The target is Cas2, a CRISPR-associated endonuclease from Gammaproteobacteria, and the binder is an 85-residue minibinder.

Target sequence: MDKPLWLISYDVSHPKRLRRIYQYCSQNGWPLQKSVFVFALNKAEKAQACQELIDLLDSDEDKLLCIPFNPTAGSFHLMPPTDLVIAHDDPRLARFVQ

Starting binder sequence: SQKDLSKKQKYYLIKFMLQEAFLIMVKEGDEEFTKEIIEGAIEILKEHLNLSDEEAEEIKEEIFKIIKSGDYKKLEEYMKKILSQ

Backbone model:
Amino acid sequence: MDKPLWLISYDVSHPKRLRRIYQYCSQNGWPLQKSVFVFALNKAEKAQACQELIDLLDSDEDKLLCIPFNPTAGSFHLMPPTDLVIAHDDPRLARFVQ
Amino acid sequence: SQKDLSKKQKYYLIKFMLQEAFLIMVKEGDEEFTKEIIEGAIEILKEHLNLSDEEAEEIKEEIFKIIKSGDYKKLEEYMKKILSQ
């Protein structure tokens, strides 16, 4: 059974907390952009990881985003040298393709 | 954790990571972070294709060379070759 993928993004200004959350994410996920990582986590693992990330952050100063990530036909990069790739079956495109 | 990725997840994640590495190199010139992303993608590729350490290192070096050249078409062709497309 495939583990869901999660995109985790943080905004941490304090240098010591930034170093610690970067170390955690580097050890447990894959880098994608600065302060953006991909994790493969089932439900229990996600709950554990989210708690550990929250414990590394200051709830008043720092920001954390965790959203489902699906790097398939619906995934794209803004401004690639040649093409923007958007999933053919993306619901937002339905009115343009029909 | 990584061992639980499906073949389909590995294929698309590797592709997405290498495209991002290319964009970071072209836009920012950050070779260290570009290498970090490439290394992560190659770790997944090694498992995906059951590569030896030597094979993985050769592919990593070639990808980095292509990305440094800024030739996205060459990167796309190389990814199709190594990902069975």
């Amino acid at each position: 059974m495939d583990k869901p993928l999660w995109l985790i993004s943080y905004d941490v200004s304090h240098p010591k907390r930034l170093r610690r959350i970067y170390q955690y994410c580097s050890q447990n996920g894959w880098p994608l952009q600065k302060s953006v990582f991909v994790f493969a986590l089932n439900k229990a693992e996600k709950a554990q990881a989210c708690q550990e990330l929250i414990d590394l952050l200051d709830s008043d100063e720092d920001k954390l985003l965790c959203i489902p990530f699906n790097p398939t036909a619906g995934s794209f990069h803004l401004m690639p040298p040649t093409d923007l790739v958007i999933a053919h079956d993306d619901p937002r495109l339905a009115r343009f393709v029909q | 954790s990584q061992k639980d990725l499906s073949k389909k997840q590995k294929y698309y994640l590797i592709k997405f990571m290498l495209q991002e590495a290319f964009l970071i190199m072209v836009k920012e010139g950050d070779e260290e972070f570009t290498k970090e992303i490439i290394e992560g993608a190659i770790e997944i590729l090694k498992e995906h294709l059951n590569l030896s350490d030597e094979e993985a290192e050769e592919i990593k070096e070639e990808i980095f060379k292509i990305i440094k050249s800024g030739d996205y078409k060459k990167l796309e062709e190389y990814m199709k070759k190594i990902l069975s497309q």

Every structure and every outcome described here is the output of a structure prediction model, and none of it has been tested at the bench.

## Variant 1: glutamate 20 to asparagine

Glu20 sits in the binder's first helix. In the starting design, which is the first parent sequence, it packs against Leu32, Gln33 and His77 of the target and hydrogen-bonds to Gln33 and His77. The change to asparagine keeps a polar side chain but shortens it and removes the charge.

The variant is predicted to bind about as well as the parent sequence, which stays in place. Asn20 keeps only the hydrogen bond to Gln33. Nearby, the binder's Gln19 loses its hydrogen bond to His77, and Phe16 moves its packing from His77 to Phe76. The shorter side chain probably reaches less of the target, yet the prediction hardly registers the loss.

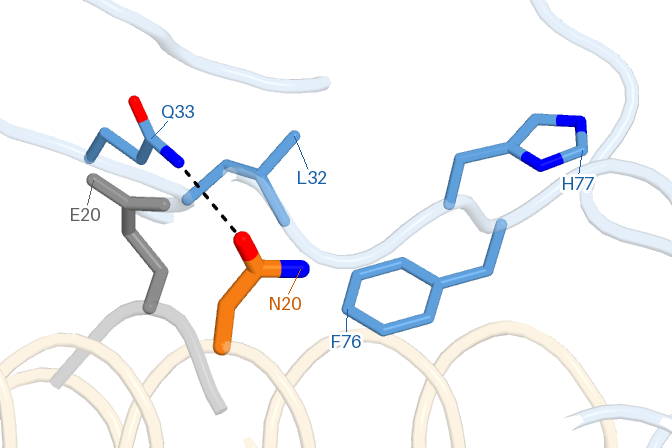
Close-up of glutamate 20 to asparagine, with the old side chain in gray, the new one in orange and target residues Leu32, Gln33, Phe76 and His77 in blue. The close-ups each come from a single predicted structure, whose polar contacts are dashed; the text goes by what most predictions agree on, which may be fewer bonds.

## Variant 2: glutamate 20 to phenylalanine

The same position now changes from glutamate to phenylalanine, swapping a charged side chain that hydrogen-bonds to Gln33 and His77 for a bulky aromatic one.

This variant is predicted to bind worse, and the parent sequence is kept. The model doesn't settle on a reliable arrangement of the complex, so no new contacts can be read from it. One plausible factor is that phenylalanine's side chain cannot form hydrogen bonds with the polar residues here, as glutamate and asparagine can.

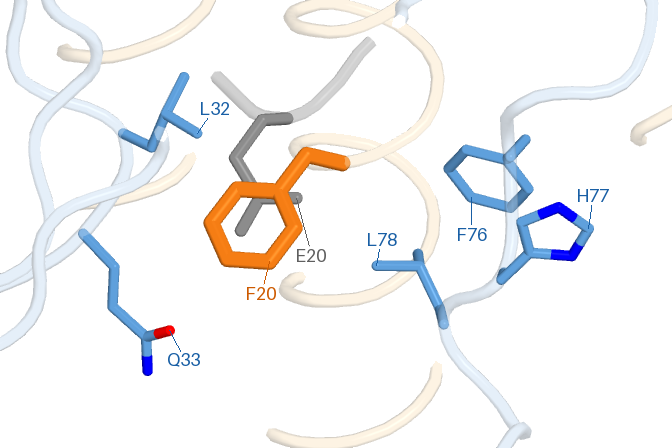
Close-up of glutamate 20 to phenylalanine, with target residues Leu32, Gln33, Phe76, His77 and Leu78.

## Variant 3: phenylalanine 33 to tyrosine

Phe33 lies in the binder's second helix, where it packs against Pro31, Gln33 and Lys34 of the target. Tyrosine keeps the aromatic ring and adds a hydroxyl group.

The change is expected to reduce affinity, so the parent sequence is still the starting design. Again the modelled complex is too uncertain to interpret contact by contact. The added hydroxyl is the only chemical difference, but how it does harm can't be seen here.

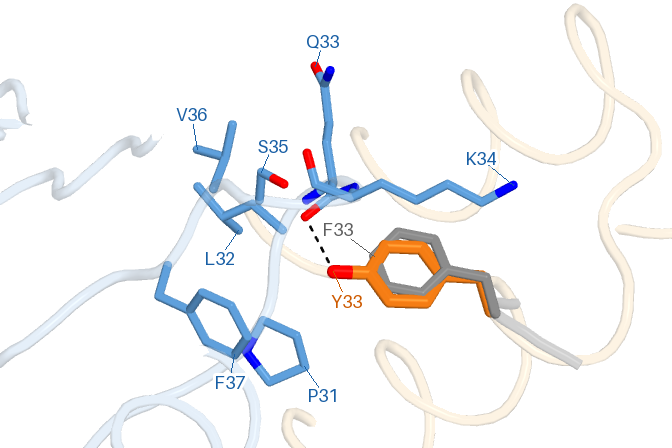
Close-up of phenylalanine 33 to tyrosine, with target residues Pro31, Leu32, Gln33, Lys34, Ser35, Val36 and Phe37.

## Variant 4: glutamine 2 to proline

Gln2 is in the loop that opens the binder chain, and it packs against Trp30 of the target. Proline replaces its flexible, polar side chain with a compact, nonpolar ring.

The variant comes out far ahead in the prediction and becomes the new parent sequence. Pro2 still packs against Trp30. Around it, binder Leu5 and Gln9 now pack against the target's Leu5, while Ser6 trades its hydrogen bond to Asp2 for packing and Gln9 leaves Asp2. A nonpolar ring probably suits the large aromatic tryptophan better than an amide does, though the contacts alone don't account for so large a gain.

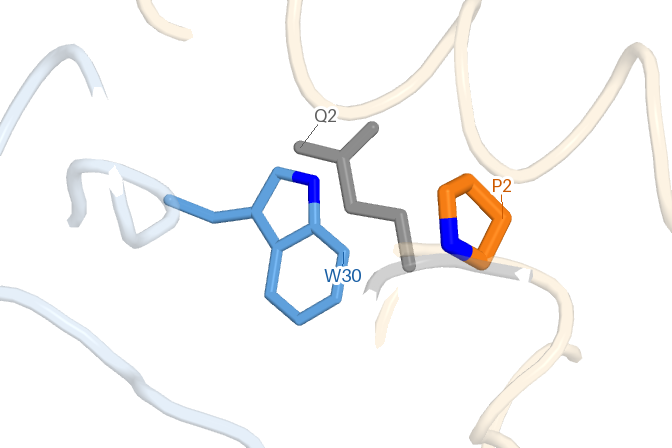
Close-up of glutamine 2 to proline, with target residue Trp30.

## Variant 5: phenylalanine 33 to tyrosine

The tyrosine change returns, this time in the parent sequence carrying Pro2. Phe33 still packs against Pro31, Gln33 and Lys34 before the change.

Tyrosine falls behind here too, and is predicted to bind worse than the parent sequence, which is retained. This time the contacts are readable: Tyr33 packs against Tyr22 and Lys34 and hydrogen-bonds to the backbone of Gln33. It gives up its packing on Pro31, and Glu20 loses its hydrogen bond to Gln33. The new hydrogen bond apparently doesn't repay those losses.

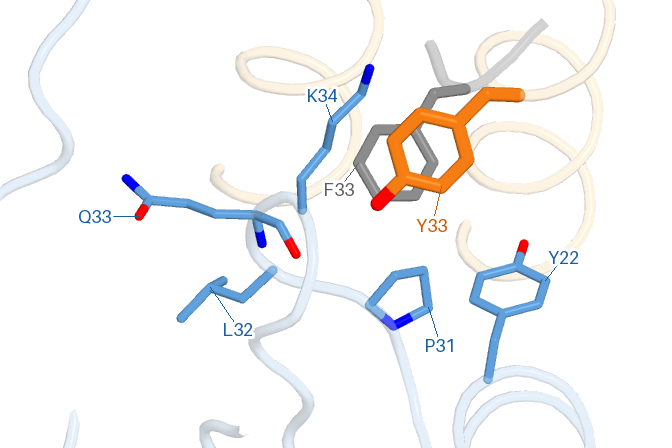
Close-up of phenylalanine 33 to tyrosine in the parent sequence with Pro2, with target residues Tyr22, Pro31, Leu32, Gln33 and Lys34.

## Variant 6: glutamate 20 to arginine

Glu20 packs against Leu32, Gln33 and His77 and hydrogen-bonds to the last two. Arginine reverses its charge and gives it a longer side chain.

The change is predicted to boost binding, and Arg20 joins Pro2 in the parent sequence. Arg20 packs against Leu32 and His77 and hydrogen-bonds to Gln33, while the binder's Ile24 now packs against Gln33. Some small contacts made by Leu5, Gln9 and Phe16 disappear. Arginine's length probably lets it combine packing with a polar contact, which asparagine managed only in part and phenylalanine could not offer.

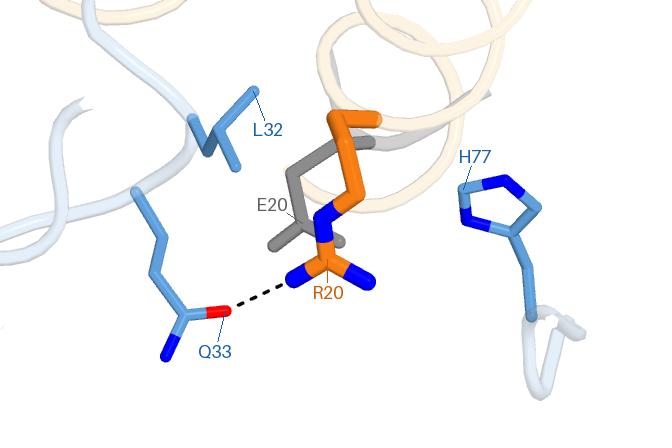
Close-up of glutamate 20 to arginine, with target residues Leu32, Gln33 and His77.

## Variant 7: phenylalanine 33 to methionine

Phe33 packs against Pro31, Gln33 and Lys34. Methionine is also nonpolar, but slimmer, more flexible and not aromatic.

This variant is predicted to bind more tightly, and Met33 is carried forward. It packs against Gln33 and Lys34 but not Pro31. Elsewhere, Ile37 picks up Leu32, Ser6 regains its hydrogen bond to Asp2, and Asp4 loses a backbone hydrogen bond to Lys3. A flexible side chain may fit more easily beside the long side chains of Gln33 and Lys34 than a rigid ring does.

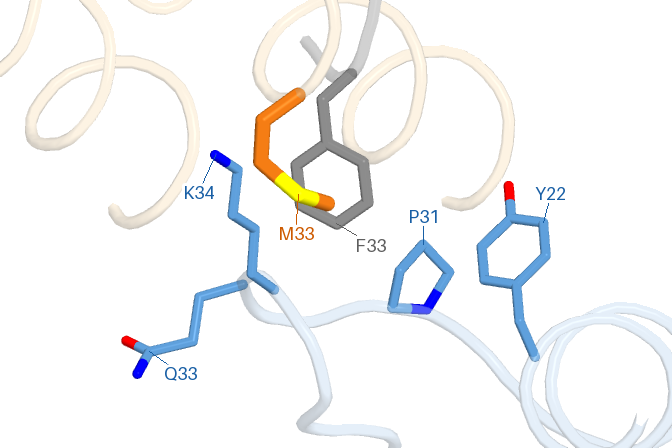
Close-up of phenylalanine 33 to methionine, with target residues Tyr22, Pro31, Gln33 and Lys34.

## Variant 8: phenylalanine 22 to tyrosine

Phe22, in the first helix, packs against Pro80 of the target. The change to tyrosine adds a hydroxyl group to the ring.

The prediction puts the variant level with the parent sequence, which doesn't change. Tyr22 leaves Pro80 and only grazes Leu84 and Ile86. Its neighbors compensate: Leu23 packs against Ile86, Ile24 packs against Met79, and Lys27 hydrogen-bonds to the backbone of Pro81. These gains and losses may roughly cancel.

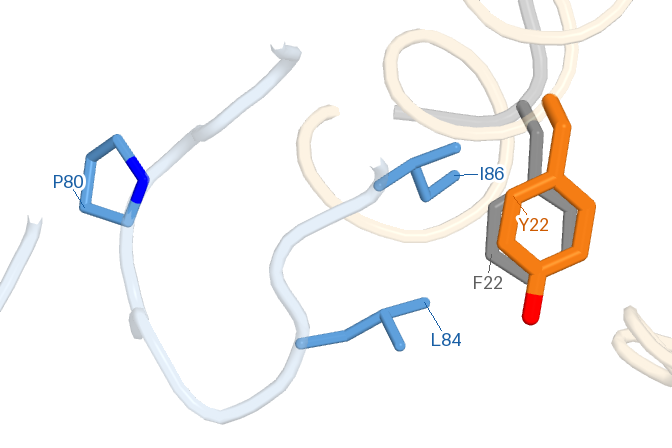
Close-up of phenylalanine 22 to tyrosine, with target residues Pro80, Leu84 and Ile86.

## Variant 9: leucine 13 to tryptophan

Leu13, in the first helix, packs against Trp30 and Val38 of the target. Tryptophan is still largely nonpolar, but far larger.

The variant comes out far behind in the prediction, and the parent sequence stands. The model finds no dependable arrangement, so the new contacts can't be described. The likeliest problem is size: a space that suits leucine may not admit a double ring.

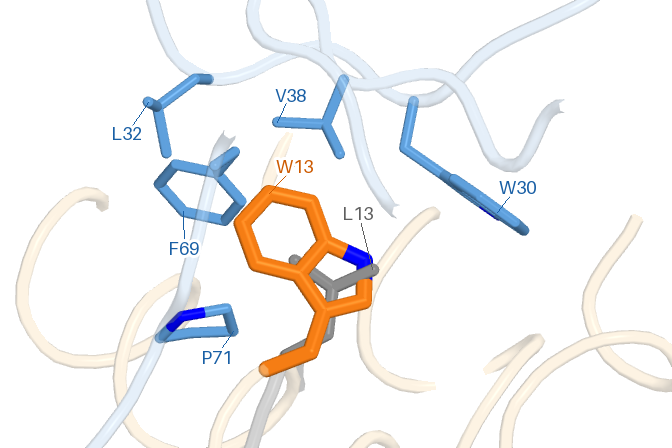
Close-up of leucine 13 to tryptophan, with target residues Trp30, Leu32, Val38, Phe69 and Pro71.

## Variant 10: tyrosine 12 to glutamate

Next to Leu13 in the first helix, Tyr12 packs against Pro71 and Thr72 of the target. Glutamate replaces its aromatic ring with a smaller, negatively charged side chain.

The change is predicted to improve binding, and Glu12 enters the parent sequence. Glu12 keeps its packing on Thr72 but loses Pro71, and no new contact appears. The listed contacts therefore don't explain the gain; they suggest only that the ring wasn't essential here.

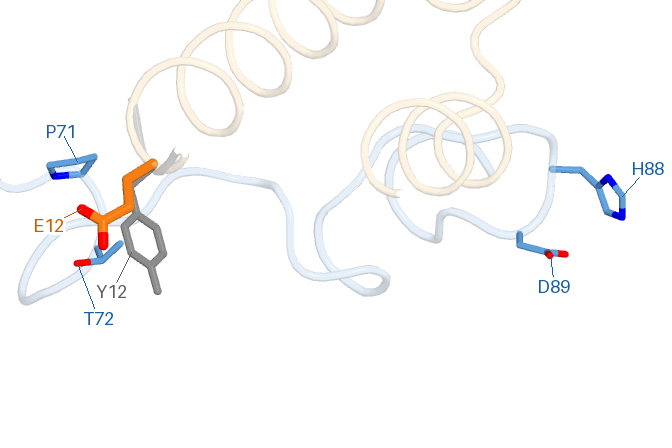
Close-up of tyrosine 12 to glutamate, with target residues Pro71, Thr72, His88 and Asp89.

## Variant 11: leucine 13 to glutamate

Leu13 still packs against Trp30 and Val38. This change puts a negative charge where tryptophan had put bulk.

Affinity is expected to drop sharply, and the parent sequence is kept. As with tryptophan, the modelled complex is not reliable enough to yield contacts. Here the likely fault is polarity, since a charged group is a poor partner for nonpolar valine and the largely nonpolar tryptophan.

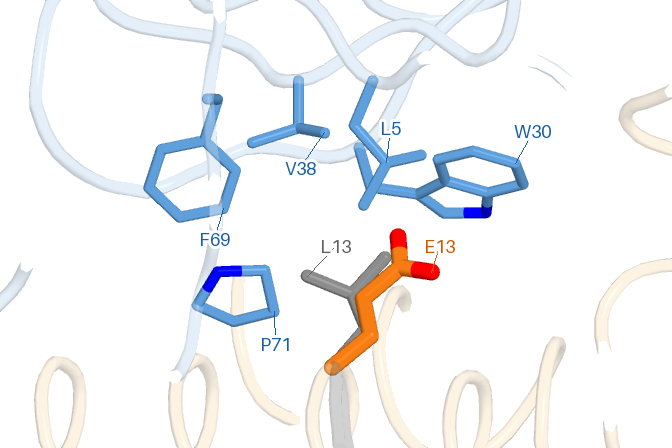
Close-up of leucine 13 to glutamate, with the variant laid onto the earlier design's pose and target residues Leu5, Trp30, Val38, Phe69 and Pro71.

## Variant 12: serine 1 to leucine

Ser1 begins the chain and makes only slight contact with Trp30. Leucine gives it a larger, nonpolar side chain.

The variant is predicted to bind about equally well, so the parent sequence remains. Leu1 does find partners: it packs against Asn28, Glu45, Gln48 and Ala49, and its backbone hydrogen-bonds to Asn28. Pro2 and Lys3 of the binder also gain contacts. Against that, Glu43 loses its hydrogen bond to Trp30, and Tyr72, in the fourth helix, loses Met79. Leucine's new neighbors are mostly polar, which may limit what its packing is worth.

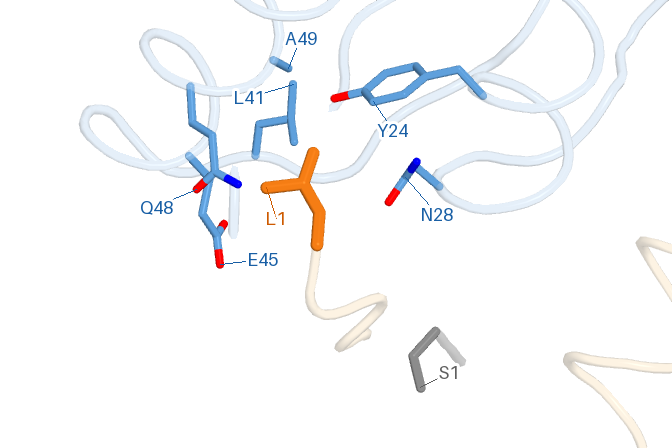
Close-up of serine 1 to leucine, with the old binder laid onto the new pose and target residues Tyr24, Asn28, Leu41, Glu45, Gln48 and Ala49.

## Variant 13: methionine 33 to glutamate

Met33 packs against Gln33 and Lys34. Glutamate is of similar length but negatively charged.

No clear difference in binding is predicted, and methionine stays in the parent sequence. Glu33 packs against the same two residues and adds a hydrogen bond to the backbone of Lys34. Arg20 now packs against Leu32 and hydrogen-bonds to His77, while Tyr72 loses Met79. A negative charge is reasonable beside a lysine, which may offset the loss of a nonpolar side chain.

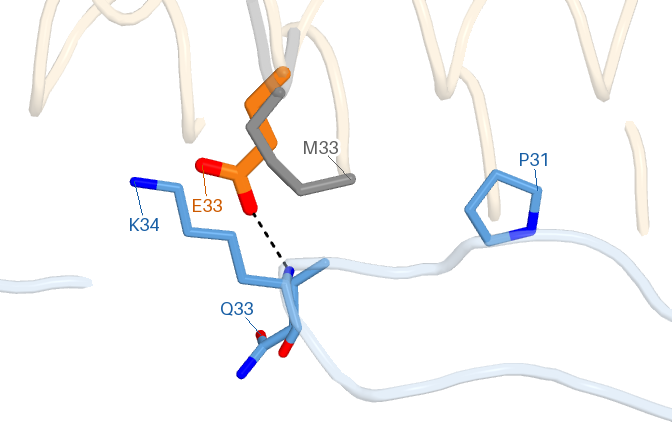
Close-up of methionine 33 to glutamate, with target residues Pro31, Gln33 and Lys34.

## Variant 14: aspartate 4 to arginine

Asp4, in the opening loop, packs against Lys3 of the target and forms a salt bridge with it. Arginine reverses the charge.

The variant is predicted to bind more weakly, and the parent sequence keeps its aspartate. Arg4 still packs against Lys3, but two positive charges now sit close together where opposite charges had paired. That repulsion is the probable cause.

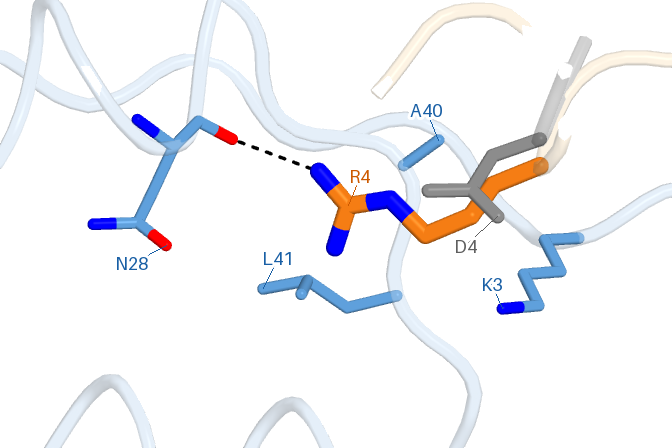
Close-up of aspartate 4 to arginine, with target residues Lys3, Asn28, Ala40 and Leu41.

## Variant 15: phenylalanine 16 to tyrosine

Phe16, in the first helix, packs against Leu32, Phe69, Pro71 and His77. Tyrosine preserves the ring and adds a hydroxyl.

In the prediction this variant neither gains nor loses appreciably, and the parent sequence is unchanged. The binder shifts on the target. Tyr16 keeps Leu32, Phe69 and Pro71 but loses His77, which Gln19 and Arg20 also stop touching. Retaining the ring's nonpolar contacts may be what holds the prediction steady.

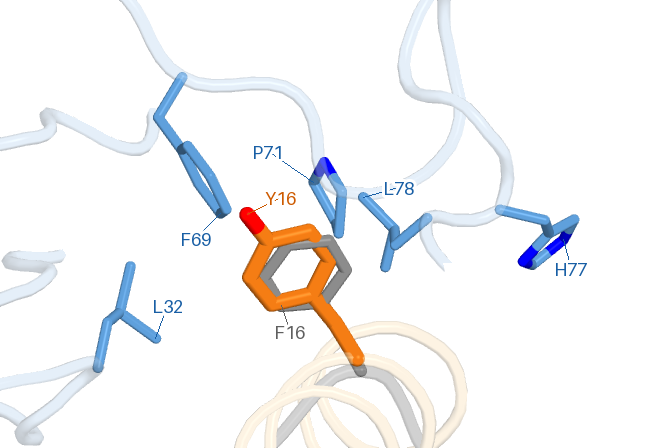
Close-up of phenylalanine 16 to tyrosine, with target residues Leu32, Phe69, Pro71, His77 and Leu78.

## Variant 16: valine 26 to alanine

Val26, late in the first helix, has no lasting contact with the target. Alanine trims its side chain.

Predicted binding is essentially unchanged, and valine stays. Ala26 makes no lasting contact either, which fits a position that takes little part in the interface.

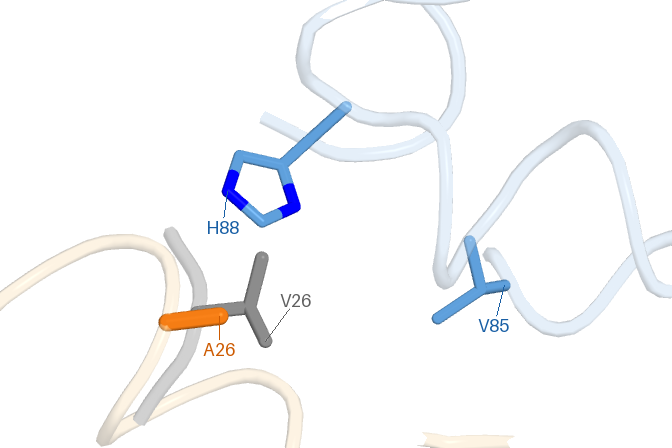
Close-up of valine 26 to alanine, with target residues Val85 and His88.

## Variant 17: glutamate 43 to aspartate

Glu43, in the second helix, hydrogen-bonds to Trp30. Aspartate carries the same charge on a shorter side chain.

The two sequences are predicted to bind about equally, so the parent sequence stays. Asp43 has no lasting contact with the target, probably because it is too short. The hydrogen bond to Trp30 therefore seems to add little to the predicted binding.

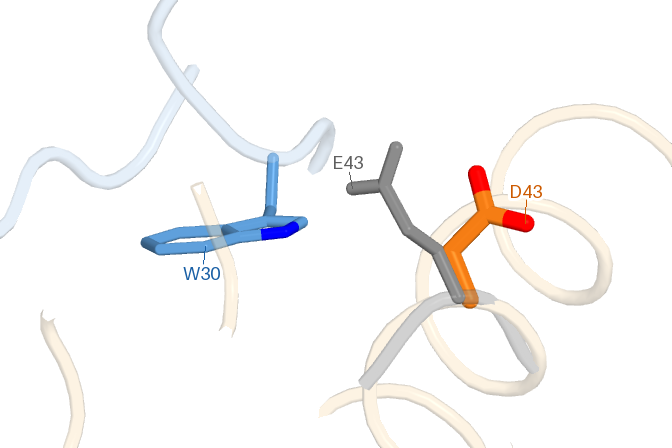
Close-up of glutamate 43 to aspartate, with target residue Trp30.

## Variant 18: glutamine 9 to aspartate

Gln9, near the start of the first helix, packs against Asp2 of the target and hydrogen-bonds to the backbone of Lys3. Aspartate is shorter and negatively charged.

The change is predicted to diminish binding, and glutamine is retained. Asp9 packs against the target's Leu5 instead, Ser6 loses its hydrogen bond to Asp2, and Tyr72 loses Met79. Repulsion between the new negative charge and Asp2 may contribute.

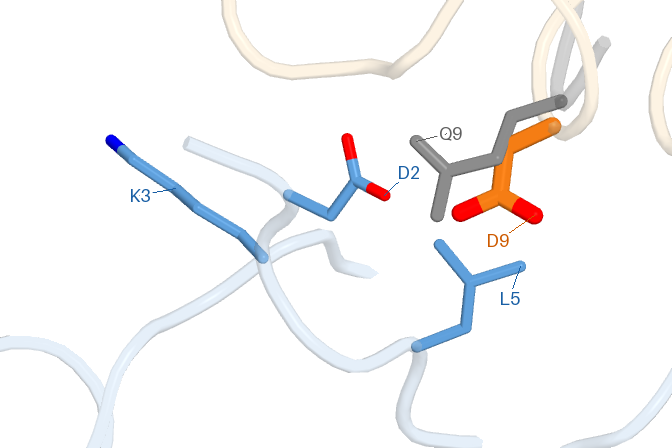
Close-up of glutamine 9 to aspartate, with target residues Asp2, Lys3 and Leu5.

## Variant 19: isoleucine 44 to arginine

Ile44, in the second helix, packs against Trp30. Arginine is longer and positively charged.

This variant is predicted to bind far worse, and the parent sequence holds. Arg44 packs against Trp30 and Pro31, but the binder now sits differently on the target. A long, charged side chain probably can't take the place of a compact, nonpolar one without disturbing the fit.

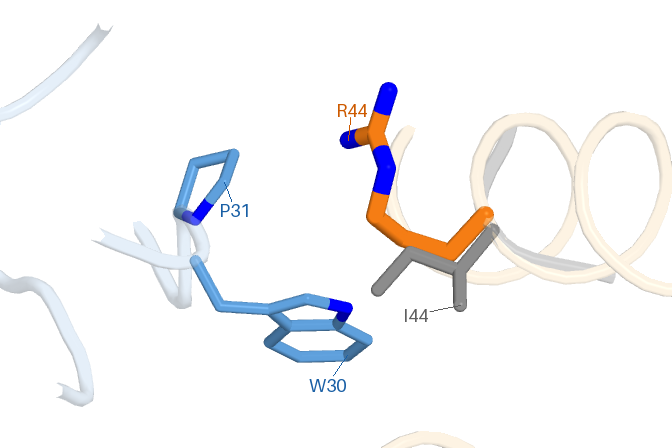
Close-up of isoleucine 44 to arginine, with the old binder laid onto the new pose and target residues Trp30 and Pro31.

## The best design and what this target wants

The best design overall is the one reached with glutamate 12. It differs from the start by Pro2, Glu12, Arg20 and Met33, and is predicted to bind far better.

Final binder sequence: SPKDLSKKQKYELIKFMLQRAFLIMVKEGDEEMTKEIIEGAIEILKEHLNLSDEEAEEIKEEIFKIIKSGDYKKLEEYMKKILSQ

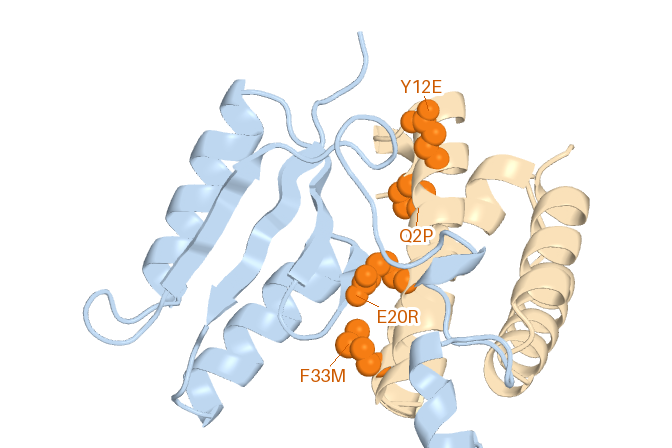
The whole final complex, with the target in pale blue, the binder in pale orange and the side chains that differ from the start as orange spheres.

The center of this interface is the target's Trp30, and the predictions favor compact, nonpolar side chains around it. Proline at position 2 gives the largest single gain. Leucine at 13 and isoleucine at 44 are best left alone: bulk or charge at 13, and a long positive side chain at 44, are all predicted to be very costly. Leu5 and Met17 also pack here but were never varied.

At the target's Asp2 and Lys3, charge matters. Position 4 favors a negative side chain to pair with Lys3, and position 9 favors neutral glutamine over aspartate.

Around Gln33 and His77, position 20 wants a side chain that can hydrogen-bond. Long arginine is favored, asparagine and glutamate come out about equal, and phenylalanine is worse. Beside Gln33 and Lys34, position 33 favors flexible methionine, with glutamate about as good; tyrosine trails phenylalanine both times. Position 16 needs a ring that reaches Leu32, Phe69 and Pro71, and either phenylalanine or tyrosine appears to serve, though nothing without a ring was tried.

Position 12 favors glutamate over tyrosine for reasons the contacts don't reveal. Positions 1, 22, 26 and 43 tolerate the single change tried at each, so they look like poor places to seek large gains. Contact counting alone is a weak guide: new contacts at position 1 bring no predicted benefit, while position 12 improves despite losing one.